Fitting a minibinder to a DUF309 protein from Maritimibacter

A tryptophan sits on a helix of this target, a DUF309 domain-containing protein from Maritimibacter, with a methionine beside it and charged side chains nearby. Our 65-residue minibinder lies across this patch. All structures and changes in binding described here come from computation, not measurement.

Target: MTLPPHIPGQNARPPEGSIPTGVNEGKRLFAKGYFWEAHEAWEPVWMDLEEDSAERALVQGMIQIANARLKLVMGRAKAAARIAEIAERHLSDAGSLDGADWARREMESLMADVGKKGAV

Starting binder: MLTKEEVRKIGRELYSQIKSAIDNENVEGAEKLLKQLKKLYEKANDKYVEETYGQLSEQLESFKS

In silico complex, binder last:
């Protein structure tokens, strides 16, 4: 990814279709601070998963973790905290899946960060 | 009257339109389309469409804050 991370309202979105899709692709984007793009990478994965499945709940939680991180970058700590609570609920619905460890670690980190900024 | 497949096709089309509205910061348009999606899932009682509605509702509320 050679473009800067997309921050809604601040810069242009990447070209349509330029974001690779997949669970691992979204994780790579997330690790580099590309939170909007991570959401976009995970969204087709979520769309294709079966309703009422733990896997779908997991990916939905991951999307909301990215959305909360995006709000933090935008300086919107209250919104980030609300989204983080939504993400946590989805991860709880997902339960103990293989592959959920990444999301749980990121959830814990996010809650710590929103607690610091939300305390103001 | 509508098959499961047709309901889900309409739901995905509404999903795309609502995502576009949110991406363009058109809150009023997104809210109108979200109401249509809600009517679809309630009428069809389809879990996939219900989850699609819930996810978009979360996204719209997040955008508004």
């Amino acid at each position: 990814m050679t473009l800067p991370p997309h921050i809604p309202g601040q810069n242009a979105r990447p070209p349509e279709g330029s974001i690779p899709t997949g669970v691992n692709e979204g994780k790579r984007l997330f690790a580099k601070g590309y939170f909007w793009e991570a959401h976009e990478a995970w969204e087709p994965v979520w769309m294709d998963l079966e309703e009422d499945s733990a896997e779908r709940a997991l990916v939905q939680g991951m999307i909301q973790i990215a959305n909360a991180r995006l709000k933090l970058v935008m300086g919107r700590a209250k919104a980030a905290a609300r989204i983080a609570e939504i993400a946590e609920r989805h991860l709880s619905d997902a339960g103990s899946l293989d592959g959920a460890d990444w999301a749980r670690r990121e959830m814990e980190s996010l809650m710590a960060d929103v607690g610091k900024k939300g305390a103001v | 009257m509508l098959t499961k497949e047709e309901v889900r096709k309409i739901g995905r089309e509404l999903y795309s339109q609502i995502k576009s509205a949110i991406d363009n910061e058109n809150v009023e348009g997104a809210e109108k389309l979200l109401k249509q999606l809600k009517k679809l899932y309630e009428k069809a009682n389809d879990k996939y469409v219900e989850e699609t509605y819930g996810q978009l509702s979360e996204q719209l509320e997040s955008f508004k804050s």

From the binder's first helix, R8 pairs with the target's E51, Y15 rests on its E43 and M47, and K19 pairs with its E40 and E43. From the third helix, Q55 lies against that tryptophan, the target's W46. Every edit is to the binder, and each variant is compared with the template, the best design so far.

1. Introducing E51→R is predicted to lower affinity sharply. The binder's E51, on the third helix, forms a salt bridge with the target's R56 and a hydrogen bond to the backbone of its D52. The variant has no reliable pose, but an arginine here would probably repel R56.

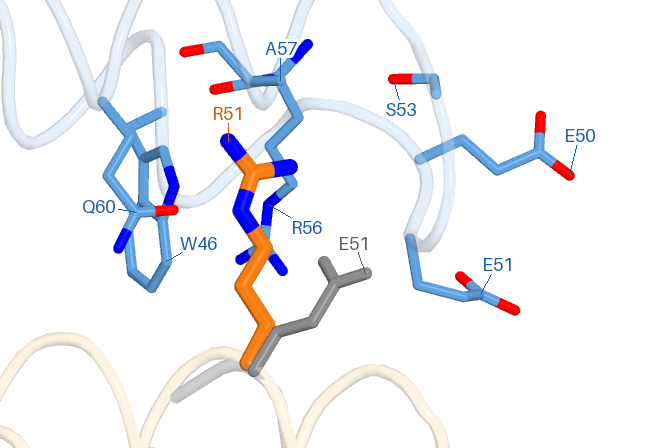
E51→R overlaid on the template's pose near target W46, E51 and R56, with the old side chain gray, the new one orange and target residues blue. Here and below, any dashes link polar atoms that lie close in one sampled model; a bond that most other predictions lack is treated as absent in the text.

2. After Y15→F and K19→I, the binder is expected to lose affinity. These first-helix edits remove the hydroxyl that bonds to the target's E43 and the charge that pairs with its E40 and E43. The new placement is uncertain, and this variant cannot separate the two effects.

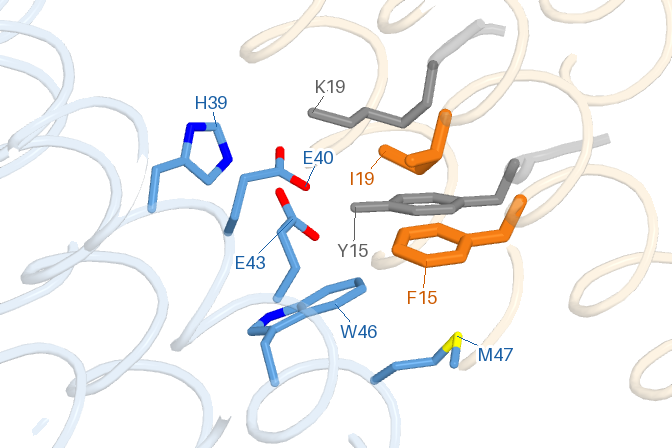
Y15→F and K19→I beside target E40, E43 and M47.

3. The variant with Y48→H and E58→Q is predicted to bind less avidly than the template. On the third helix, Y48 bonds to the backbone of the target's M47, while E58 bonds to its Q60, Q64 and H90. A shorter ring and an uncharged amide may serve these partners less well, though no dependable pose shows it.

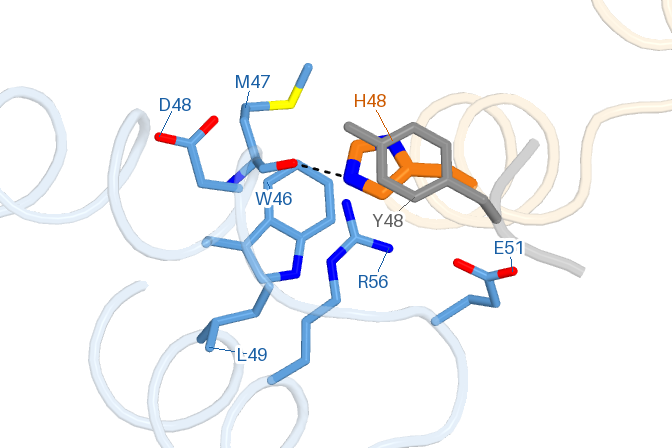
Y48→H near target M47, E51 and R56.

4. By the model's reckoning, R8→E, Y15→K and Q59→E together make a much weaker binder. Its pose is unresolved. Plausibly, E8 repels the target's E51, K15 covers its M47 poorly, and E59, replacing a contact with its H39, brings negative charge near an acidic patch.

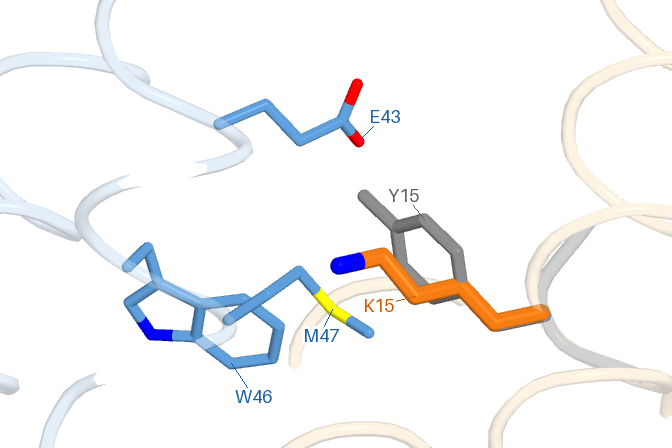
Y15→K overlaid on the template's pose by target E43, W46 and M47.

5. Introducing R12→W, K19→N and Q59→T lowers predicted affinity steeply. R12 only grazes the target's M47 and D48, and Q59 rests on its H39. Losing K19's salt bridges is one possible cause, but there are three edits and no trustworthy pose.

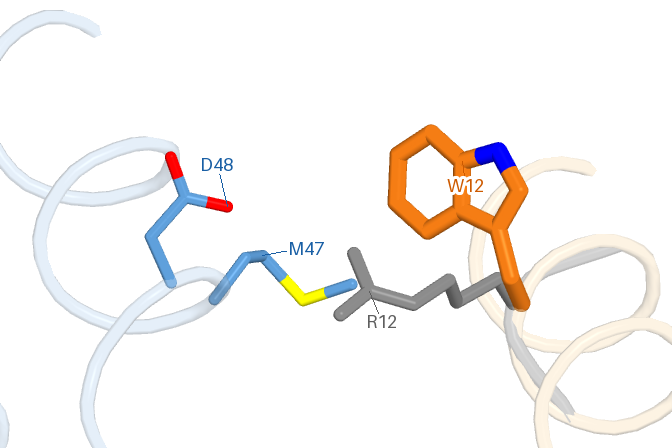
R12→W overlaid on the template's pose next to target M47 and D48.

6. After Y15→F alone, the binder shows a predicted gain in affinity. The ring still lies against the target's E43 and M47, so the lost hydrogen bond to E43 appears dispensable. The binder's D23 also picks up a backbone hydrogen bond with the target's R13. This points to K19→I as the likely liability in variant 2. F15 joins the template.

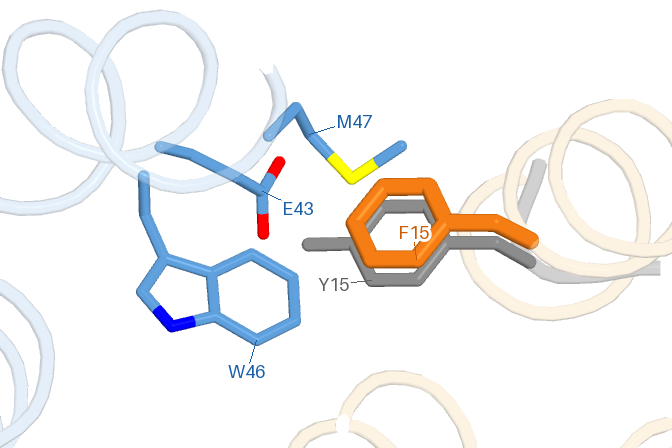
Y15→F among target E43, W46 and M47.

7. The variant with Q59→R and S62→N is expected to bind far more avidly. Q59 touches the target's H39 and, in this template, hydrogen-bonds to its E43. R59 bonds to H39 and forms salt bridges with E40 and E43, a natural match for that acidic pair, although the binder's K19 gives up its own bridge to E43. Further along the third helix, N62 keeps serine's backbone bond with the target's K71 and adds contacts with its Q64 and I83. Either edit may drive the gain, and both are carried forward.

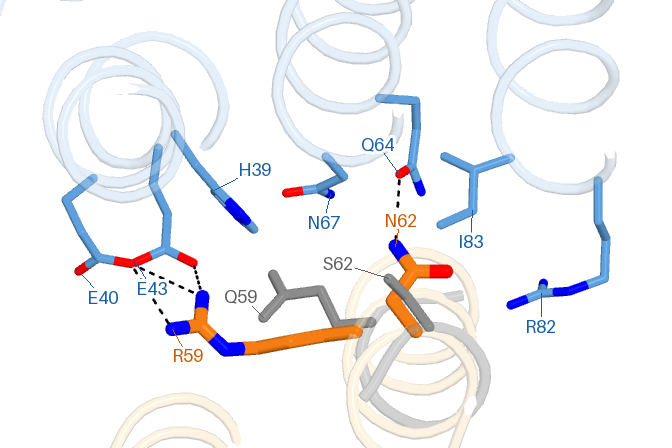
Q59→R and S62→N with target H39, E40, E43, Q64 and I83.

8. By the model's reckoning, E51→A with Q55→E gives a far weaker binder. No convincing pose emerges. Alanine cannot pair with the target's R56, and glutamate puts a charge where Q55 lies against the target's W46, so either could be costly.

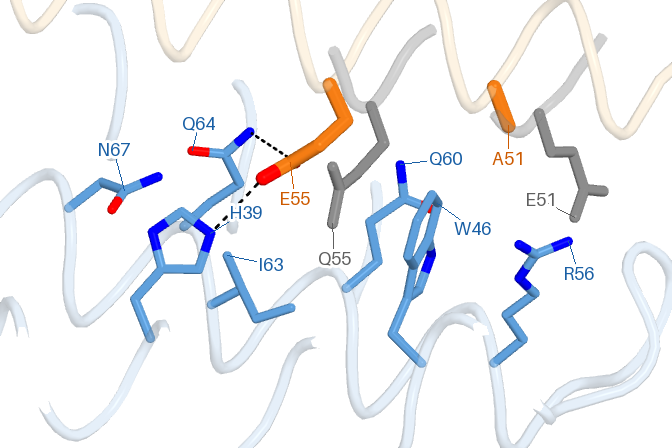
E51→A and Q55→E near target W46, R56 and Q60.

9. Introducing Y48→F and E58→I reduces predicted affinity. F48 touches the target's M47 but cannot bond to its backbone. I58 settles against the target's N67 and I83, giving up the hydrogen bonds to Q60, Q64 and H90. The binder's E51 also loses its bond to the target's D52 backbone. New polar contacts from the first helix apparently fail to compensate.

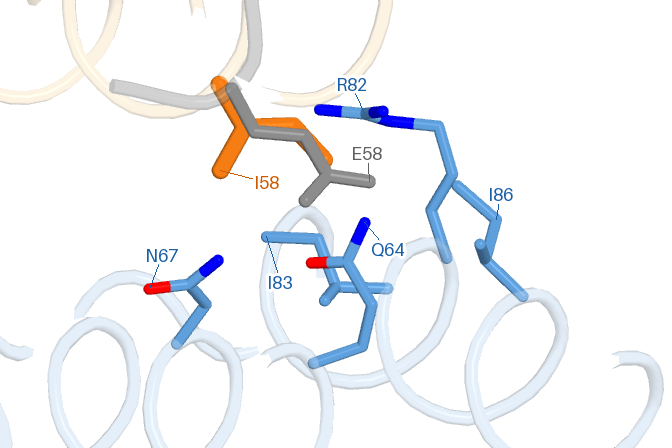
E58→I near target Q64, N67 and I83, with the old binder overlaid on the new pose.

10. After E51→D, the binder is expected to suffer a large loss in affinity. Aspartate keeps the salt bridge with the target's R56, but no longer touches its E51 or bonds to its D52 backbone. The binder's K47 gains a salt bridge with D52, evidently too little to compensate. Charge alone seems insufficient at position 51, where glutamate's extra carbon provides reach.

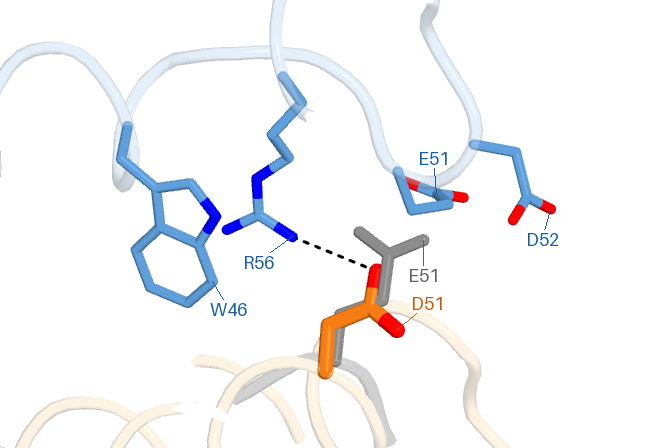
E51→D beside target E51, D52 and R56.

11. The variant with K19→A, Y48→W and E51→M is predicted to bind much less avidly. It gives up the charges that pair with the target's E40 and R56, and puts a bulkier ring by its M47. With the pose in doubt, the loss cannot be pinned on any one edit.

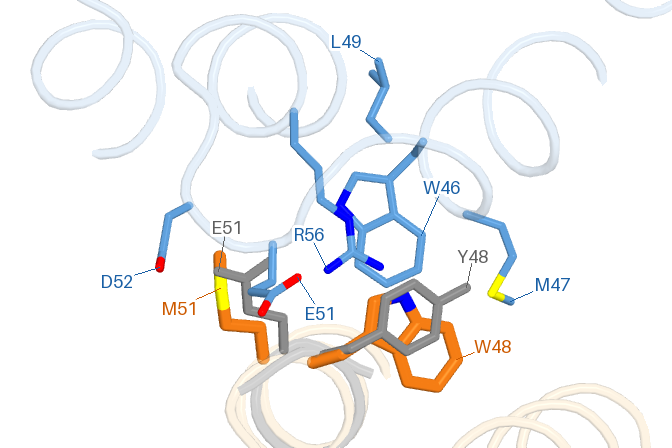
Y48→W and E51→M near target M47, D52 and R56.

12. By the model's reckoning, D23→R with E51→Q makes a considerably weaker binder. Q51 keeps the bond to the target's D52 backbone but trades the salt bridge with its R56 for a hydrogen bond. On the first helix, R23 pairs with the target's E16 and E40, yet brings positive charge close to its R13, which loses a bond to the binder's N24. Read with variant 10, this suggests position 51 needs both length and charge, though R23 may share the blame.

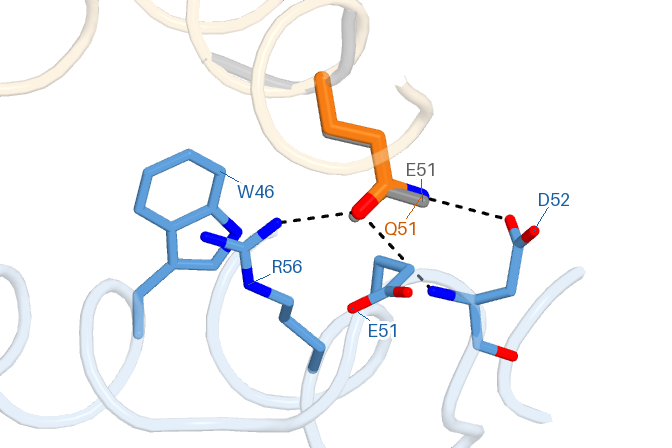
E51→Q beside target W46, D52 and R56.

13. Introducing R8→F is predicted to lower affinity. Arginine forms a salt bridge with the target's E51, whereas phenylalanine finds no lasting partner. This acidic loop seems to offer an aromatic ring little to rest on.

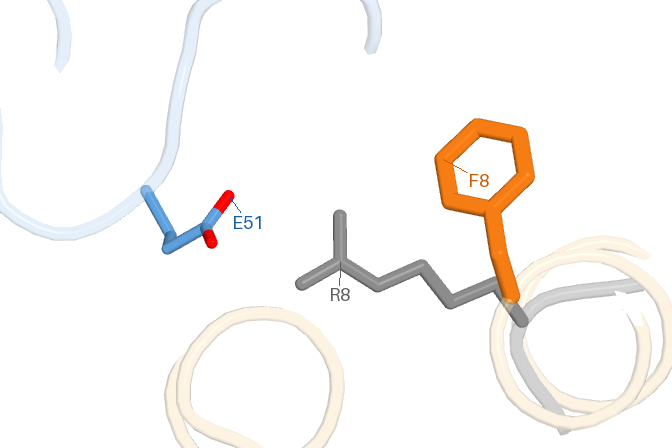
R8→F near target E51.

14. After Q55→N, R59→V and F63→M, the binder shows a steep predicted drop in affinity. F63 only brushes the target's K71. Likelier causes are the shorter reach toward its W46 and the loss of R59's salt bridges to its E40 and E43, but the variant cannot be placed with certainty.

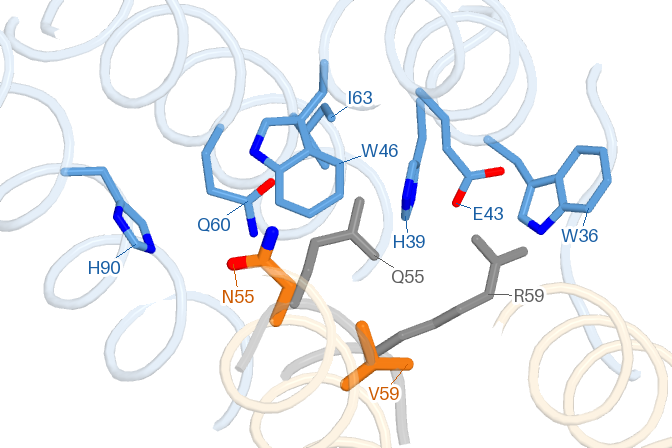
Q55→N and R59→V overlaid on the template's pose by target H39, E43 and W46.

15. The F15→L variant is expected to bind far less avidly. Leucine still touches the target's M47 but loses the contact with its E43. Both tyrosine and phenylalanine span these residues, so a broad ring appears to matter more than hydrophobicity alone.

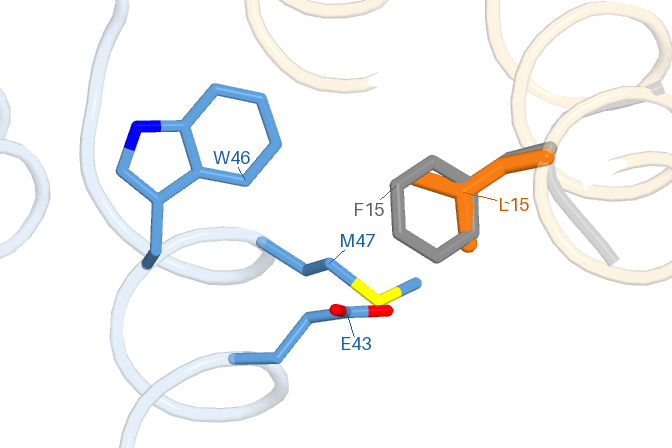
F15→L among target E43, W46 and M47.

16. By the model's reckoning, Y48→D, T52→I and S65→D together make a stronger binder. D48 exchanges tyrosine's bond to the target's M47 backbone for a salt bridge with its R56, despite sitting near its acidic E51. T52 hardly reaches the target's W46, while I52 presses against both W46 and M47, a good nonpolar match. At the binder's tail, D65 turns a hydrogen bond with the target's R82 into a salt bridge and touches its A79. None of the edits is isolated, and all are kept.

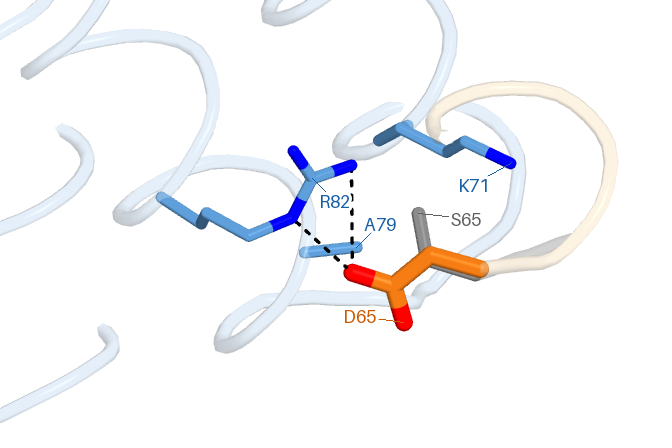
S65→D near target K71, A79 and R82.

Variant 16 is the best design overall, predicted to bind far better than the start and with a confidently modelled interface. It carries Y15→F, Y48→D, T52→I, Q59→R, S62→N and S65→D.

Final binder: MLTKEEVRKIGRELFSQIKSAIDNENVEGAEKLLKQLKKLYEKANDKDVEEIYGQLSERLENFKD

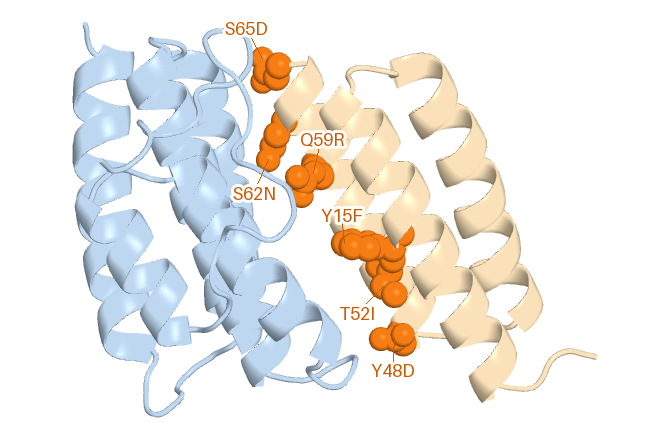
The final complex, with the target pale blue, the binder pale orange and side chains that differ from the start as orange spheres.

What does this target want? The predictions favor nonpolar cover for its W46 and M47, surrounded by matched charges. The clearest preferences, each seen in single edits, are for phenylalanine at binder position 15, spanning the target's E43 and M47; glutamate at 51, reaching its R56 and D52 backbone; and arginine at 8, facing its E51.

Support for the rest comes from combined edits and is less certain. The predictions favor positive side chains at binder positions 19 and 59 for the target's E40 and E43, and aspartates at 48 and 65 for its R56 and R82. They also favor isoleucine at 52 and glutamine at 55 against the target's W46, with glutamate at 58 and asparagine at 62 bonding around its Q64. They argue against shortening or reversing the charge of the binder's E51, shrinking its F15 to leucine, or trading its salt bridges and hydrogen-bond networks for hydrophobic side chains.